Scientist: The target is a DKNYY domain-containing protein from a Bacteroidales bacterium: MPKEFKEYVDFPVGSYWVYEDSISGIKDSIYLYGRNLTIYEFEQNYFNYERLEQNFYSSYNNYLRAQSCLFSDDPSFYEYSGYGYYAMRKNWNVEYIIKYDSLKILDEWYKNVYCIYTYAKNKIYYYWVKNIGLIKKENVDSSENWLLKSYHINN

The starting minibinder has 67 residues: GEVDIDKATDETVKKVGNAKAEDAKEILEEFLEEVGIDLSEEVDELDLSNPTKLVEFVFEVEMLYLQ

Predicted complex (target, then binder):
């Protein structure tokens, strides 16, 4: 898994993020409680596959599990279970990536923001910042706009 | 039956990651039958010559199972 990609998604256990939906006012506290890294070696096909599993507790969605995978230079990130869903995928197709030099979320300015959206009729936009993680999740169809309020990256 | 999803996924990943394209479909279909998920149309659309995509598919099935 490329080091740069890991700086967006791979954080120490005990890290947490607090989001607020700007439409409903609901808060979602996301706590990283589990991390498992597995490297698969496939000698017959001459490749390796790195899998990072992350387990989160969400105060709004309960259990969330995310997966980050390395296959060559094309890592992906998936979350499953609950309401919460993020995807960060350095896409096999770069057309799903938007980059912002700066972006204001609530009272904070973030630099070098990396926006990825789902390839589907119902587009969901995920905004990522190196060494912080997810700063915004926007789902237009469901009228949701989750904004990062506070966070703690554990040692 | 009770399925040990972590074991089934890990064993399938090891098989399909080392498989030739001609053997990959049967491996995936046996896994889907074991976990009780019908994704036969999705398997038919996979590029069986790209083992990285097949490994990704197995992990996506695990994710569906755990929902």
């Amino acid at each position: 898994m490329p080091k740069e990609f890991k700086e967006y998604v791979d954080f120490p256990v005990g890290s947490y993020w607090v989001y607020e939906d700007s439409i409903s006012g609901i808060k979602d506290s996301i706590y990283l409680y589990g991390r498992n890294l597995t490297i698969y070696e496939f000698e017959q096909n001459y490749f390796n596959y790195e899998r990072l599993e992350q387990n989160f507790y969400s105060s709004y969605n309960n259990y969330l599990r995310a997966q980050s995978c390395l296959f060559s230079d094309d890592p992906s990130f998936y979350e499953y279970s609950g309401y919460g869903y993020y995807a960060m995928r350095k896409n096999w197709n770069v057309e799903y990536i938007i980059k912002y030099d700066s972006l204001k979320i609530l009272d904070e300015w973030y630099k070098n923001v990396y926006c990825i959206y789902t390839y589907a009729k119902n587009k969901i936009y995920y905004y990522w910042v190196k060494n912080i993680g997810l700063i915004k999740k926007e789902n237009v169809d469901s009228s949701e706009n989750w904004l990062l309020k506070s966070y703690h990256i554990n040692n | 039956g009770e399925v040990d999803i972590d074991k089934a996924t890990d064993e399938t990943v090891k098989k399909v990651g080392n498989a030739k394209a001609e053997d990959a479909k049967e491996i995936l279909e046996e896994f889907l039958e074991e976990v009780g998920i019908d994704l036969s149309e999705e398997v038919d659309e996979l590029d069986l010559s790209n083992p990285t995509k097949l490994v990704e598919f197995v992990f996506e099935v695990e994710m569906l199972y755990l929902q």

Where do they meet?

Colleague: Binder helices 1 and 4 cover target strands bearing the aromatic Tyr40, Phe42, Phe47, Tyr49 and Phe71, beside charged Arg51 and Glu53. Binder residues 17 to 19 hydrogen-bond to the target loop from Glu43 to Asn45. All structures, gains, losses and neutral effects here are computed estimates, not measurements.

Scientist: What does the first step, K53I+F59Y+L66I, do?

Colleague: It is predicted to be deleterious. In helix 4, Phe59 rests against target Tyr40, Tyr49, Arg51 and Gln67, while the other two positions make little contact. An added hydroxyl may fit poorly there, but no reliable pose emerges to show it.

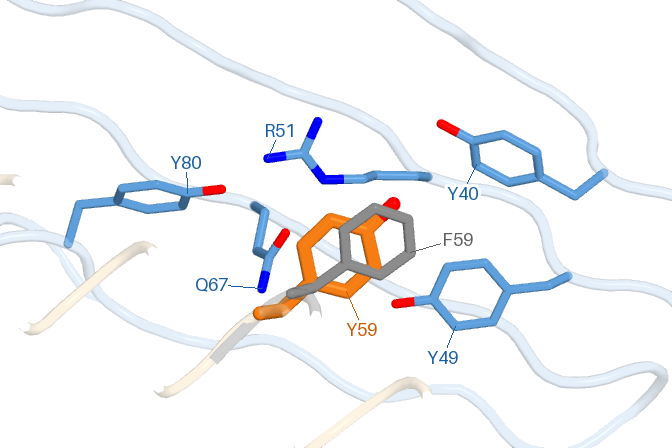
F59Y near target Tyr40, Tyr49 and Arg51, with the old side chain gray, the new one orange and target residues blue. These views use one predicted model apiece and draw its polar contacts as dashes; a bond that most other predictions lack is treated as absent in the text.

Scientist: And K14F+F59M+Q67S?

Colleague: This is expected to be a weaker binder. It replaces the binder's Phe59 ring and Lys14, both touching target Tyr40. Its placement is uncertain, so the cause stays open.

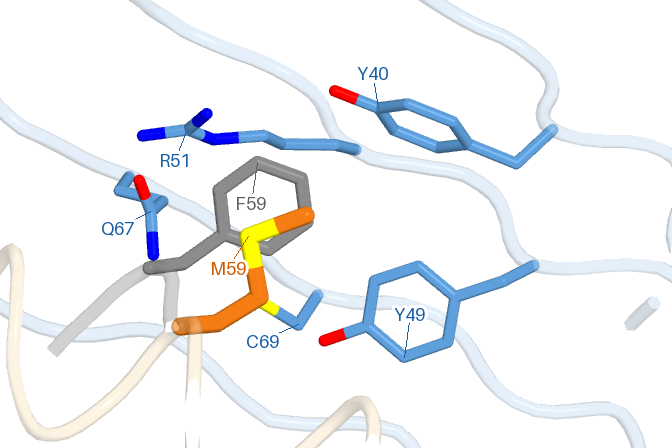
F59M beside target Tyr40, Tyr49 and Arg51.

Scientist: What about V55I+F59R+E62L?

Colleague: It is predicted to destabilize the complex. Binder Glu62 can no longer form its salt bridge with target Arg51, and position 59 brings a positive charge nearby. Repulsion is plausible, though the new contacts are unresolved.

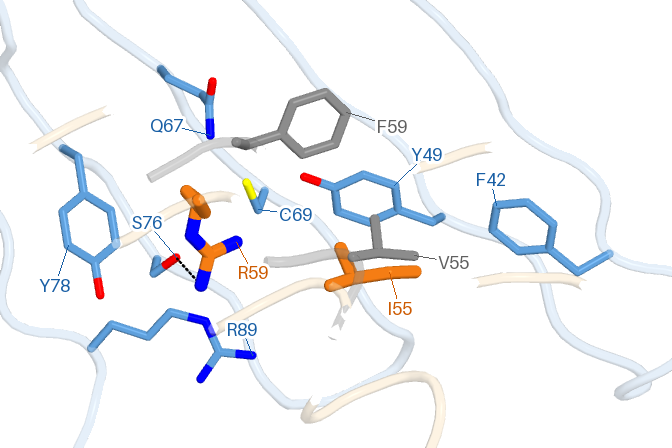
F59R and V55I with target Phe42, Tyr49 and Gln67.

Scientist: How does V13K+N18H+E56Q fare?

Colleague: It is predicted to be severely damaging. In helix 1, Val13 covers target Tyr40 and Phe42, and Asn18 hydrogen-bonds to the target's Glu43 and Gln44 backbone. Lysine could bury a charge and histidine could break those bonds, but there is no dependable pose to check.

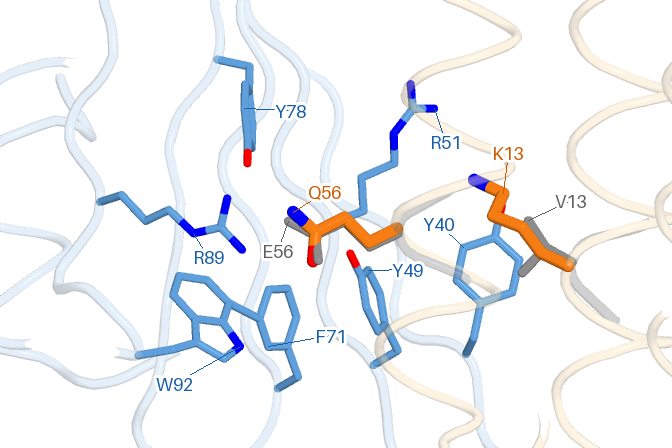
E56Q and V13K, laid onto the earlier design's pose, near target Tyr40, Tyr49 and Phe71.

Scientist: And E56D+F59R?

Colleague: The pair is predicted to be deleterious. Binder Asp56 still touches target Phe71. Binder Arg59 keeps target Tyr49 but loses Tyr40 and Gln67, and sits close to the like-charged Arg51. That probably outweighs a new salt bridge from binder Glu60 to target Arg89.

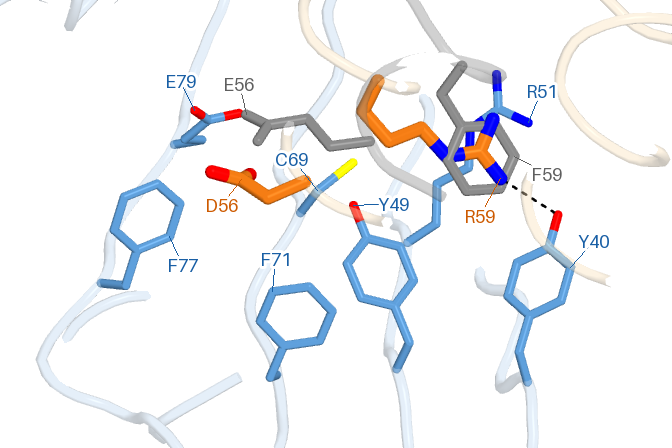
F59R and E56D among target Tyr49, Arg51 and Phe71.

Scientist: What happens with V13I+A19P+P51I?

Colleague: A much weaker binder is expected, with no settled placement. Binder Ala19 makes a backbone hydrogen bond to target Asn45, and binder Pro51 lies against target Asn45 and Phe47. Proline restricts the backbone and lacks an amide hydrogen, so adding one and removing another may disturb both contacts.

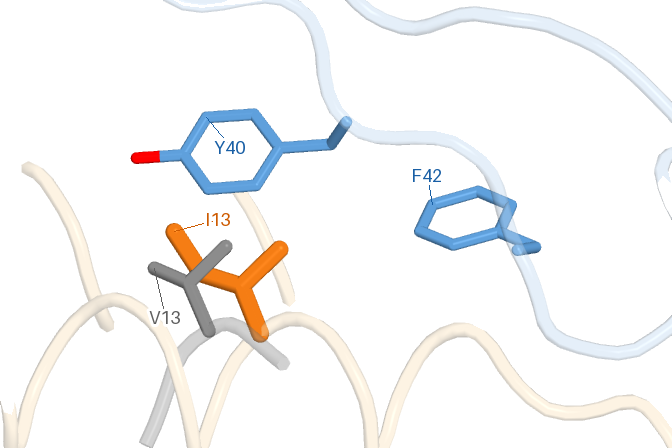
V13I beside target Tyr40 and Phe42.

Scientist: And D10E+T52I?

Colleague: This step is predicted to be beneficial, and it becomes the parent sequence, replacing the start. In helix 1, the longer Glu10 keeps the hydrogen bond to target Tyr40 and also leans on it, while binder Lys14 loses that contact. In helix 4, Ile52 reaches target Phe47 as well as Tyr49 and Phe71. More nonpolar surface plausibly suits these rings, though neither mutation is isolated.

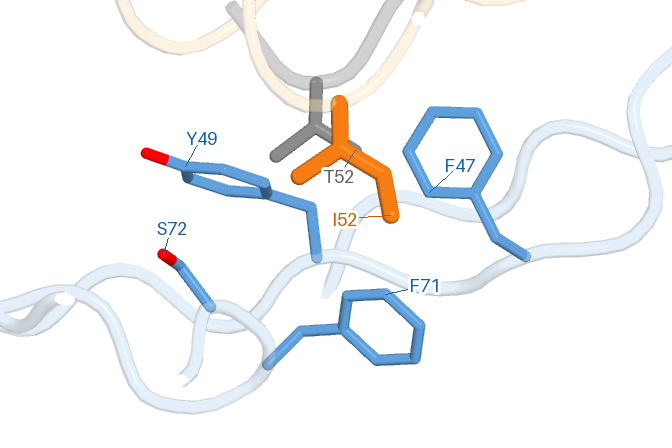
T52I with target Phe47, Tyr49 and Phe71.

Scientist: What about E10D+P51F+L66I?

Colleague: It is predicted to be strongly deleterious. It shortens binder residue 10 again, puts a bulky ring where Pro51 meets target Asn45 and Phe47, and reshapes binder Leu66, now against target Arg65. Without a trustworthy pose, the contacts cannot explain more.

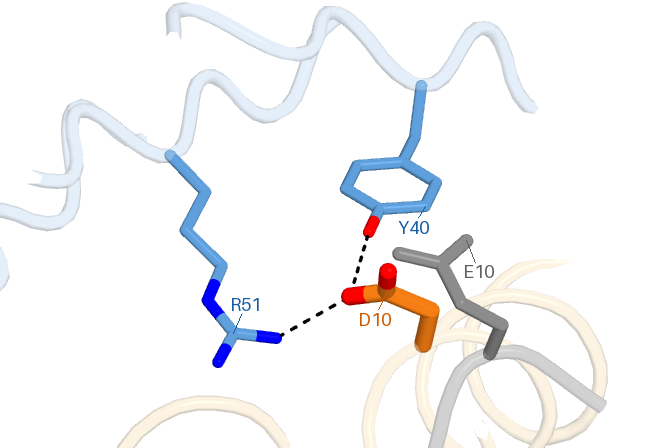
E10D near target Tyr40 and Arg51.

Scientist: How about N18R+I52V+Q67N?

Colleague: It is predicted to be neutral, so the parent sequence stays. The pose shifts, and binder Arg18 loses the hydrogen bonds to the target loop. Meanwhile binder Val52 gains target Phe77, and binder Asn67 gains target Tyr83, which may compensate.

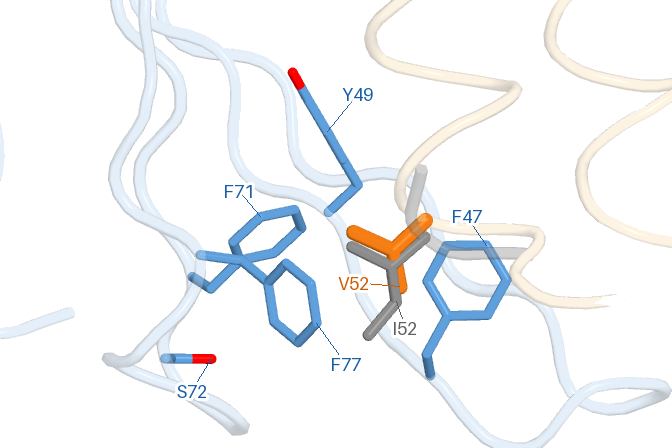
I52V among target Phe47, Tyr49, Phe71 and Phe77.

Scientist: And E60M+E62G+M63P?

Colleague: These helix 4 mutations are predicted to stabilize the complex greatly, and all enter the parent sequence. Met60 lies against target Phe71, where glutamate only grazed target Gln67. Pro63 meets target Tyr80 instead of Gln67, and Gly62 gives up the salt bridge to target Arg51.

Elsewhere, binder Lys53 gains a hydrogen bond to target Ser72, and binder Val55 and Glu56 pick up target Phe47 and Phe71 respectively, although binder Ile52 leaves Phe71. Glycine and proline both disfavor helices, so they may let the helix end settle differently. The credit belongs to the set.

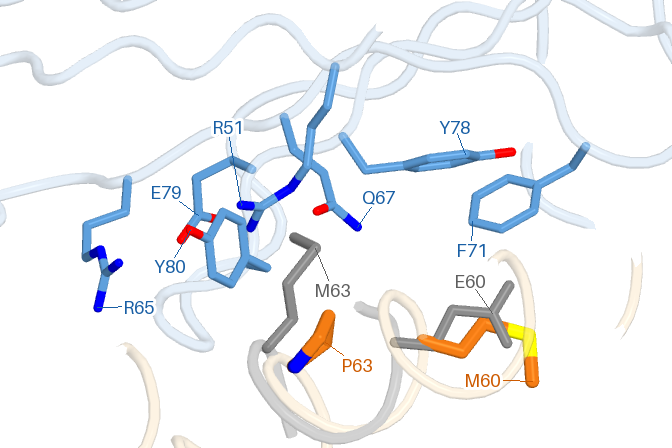
M63P and E60M with target Gln67, Phe71 and Tyr80.

Scientist: What does V55I+P63F do?

Colleague: It is predicted to be highly damaging. Binder Ile55 keeps valine's partners, and Phe63 adds target Arg51, Arg65 and Gln67. Yet binder Val13, Ile52 and Lys53 lose target Phe42, Tyr49 and Ser72 respectively. The extra bulk may lever the binder off its other contacts.

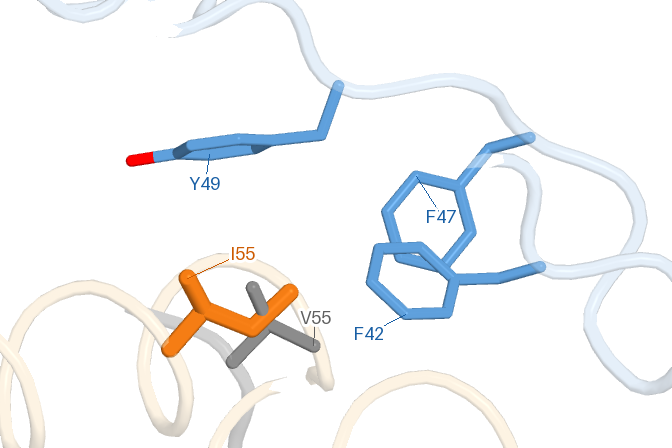
V55I beside target Phe42, Phe47 and Tyr49.

Scientist: And A21P+E26A+I37L?

Colleague: They are predicted to be tolerated, with little change, and are not carried forward. These positions, in binder helix 2 and a loop, have no lasting target contact before or after.

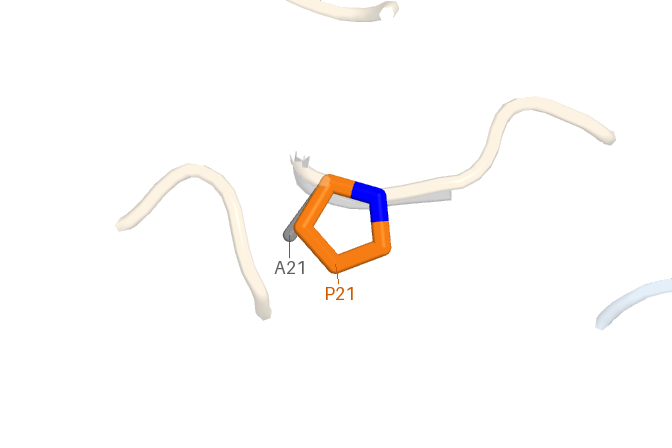
A21P, with no target residue close enough to draw.

Scientist: What about E56D+F59E+P63M?

Colleague: This is expected to be a far weaker binder. Binder Glu59 forms a salt bridge with target Arg51, and Met63 adds target Gln67. However, position 59 leaves target Tyr40, and the shorter Asp56 bonds to target Tyr49 instead of the Ser72 backbone. Binder Glu10, Val13 and Ile52 also lose contacts. The charge pair apparently cannot repay those losses.

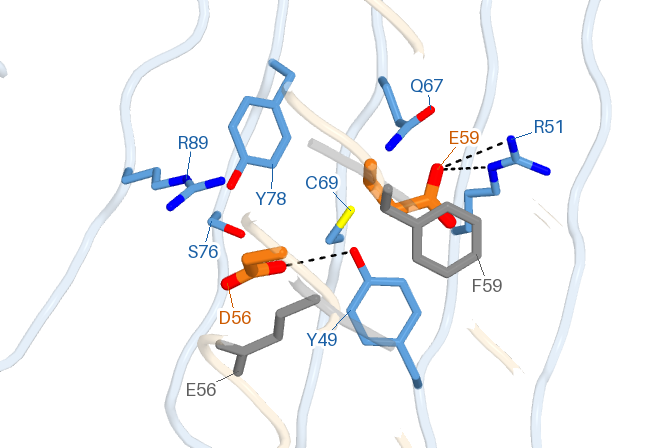
F59E and E56D near target Tyr49, Arg51 and Gln67.

Scientist: How does V16H+P63Y fare?

Colleague: It is predicted to destabilize the complex sharply. Binder Val16 only brushes target Asn45, while binder Pro63 sits against target Tyr80. A large ring at 63 may again be unwelcome, but the pose is unresolved and histidine could contribute.

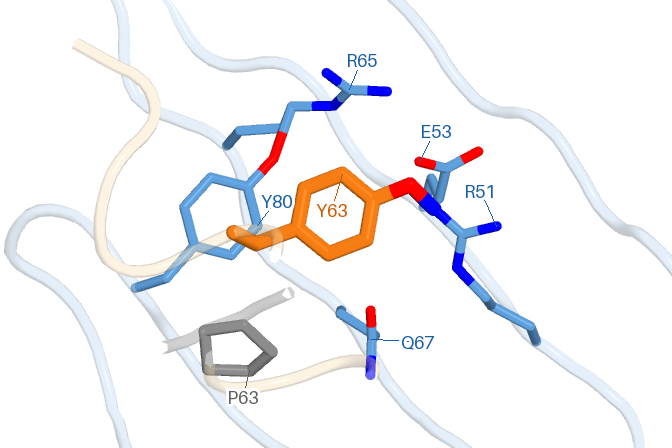
P63Y with target Arg65, Gln67 and Tyr80.

Scientist: And A19Y+E56N?

Colleague: The step is predicted to be very damaging. Binder Tyr19 retains the backbone bond to target Asn45, but binder Asn56 exchanges its bond to target Ser72 for one to Tyr49. The pose shifts, and binder Asn18 and Lys53 lose bonds to target Gln44 and Ser72. Glutamate's reach may matter.

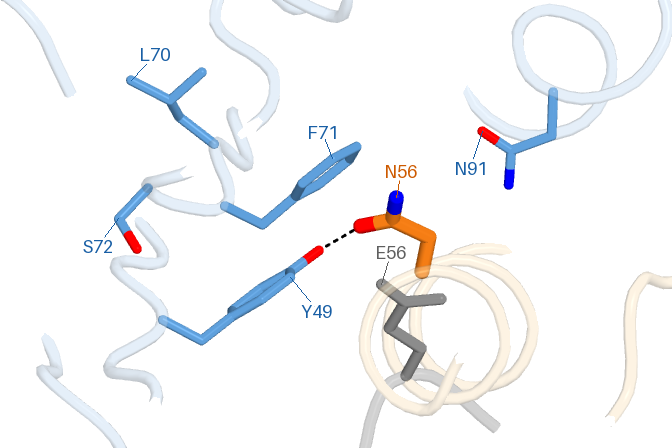
E56N beside target Tyr49, Phe71 and Ser72.

Scientist: What about P51N+F59M?

Colleague: It is predicted to be strongly deleterious. A polar side chain replaces the proline against target Phe47, and a flexible one replaces the ring against target Tyr40 and Tyr49. Poorer packing is plausible, though no credible pose supports it.

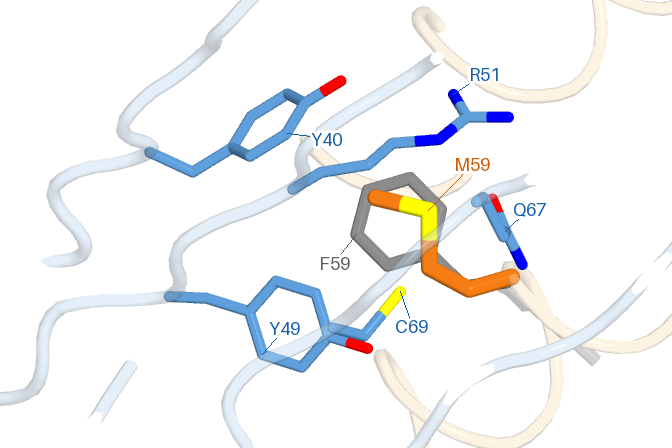
F59M near target Tyr40, Tyr49 and Arg51.

Scientist: Which design comes out best?

Colleague: The one carrying D10E+T52I+E60M+E62G+M63P, expected to be a much stronger binder than the start, with a confidently modelled interface: GEVDIDKATEETVKKVGNAKAEDAKEILEEFLEEVGIDLSEEVDELDLSNPIKLVEFVFMVGPLYLQ

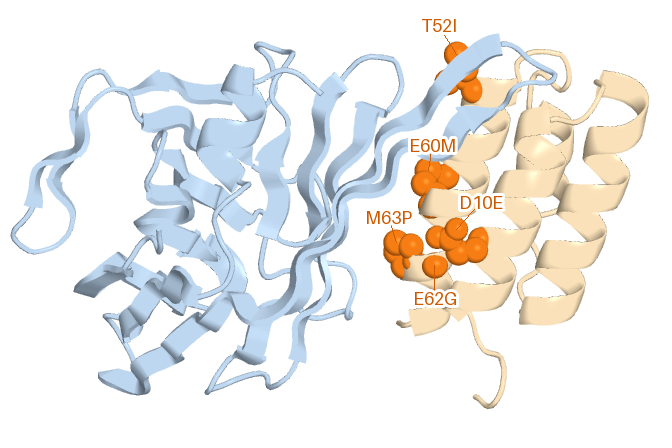
The final complex, with the target pale blue, the binder pale orange and side chains that differ from the start as orange spheres.

Scientist: So what does this target want from a binder?

Colleague: The predictions favor close nonpolar cover of its aromatic strands by binder Val13, Pro51, Ile52, Val55, Phe59 and Met60, with compact Pro63 against target Tyr80. Hydrogen bonds border that patch: binder Glu10 to target Tyr40, binder Asn18 and its neighbors' backbone to the target loop, and binder Lys53 and Glu56 to target Ser72. A salt bridge to target Arg51 appears dispensable.

They disfavor variants that replace binder Phe59 or Pro51, shorten Glu56, or put an aromatic ring at 63. Since mutations always come in groups here, each single-position preference remains an inference.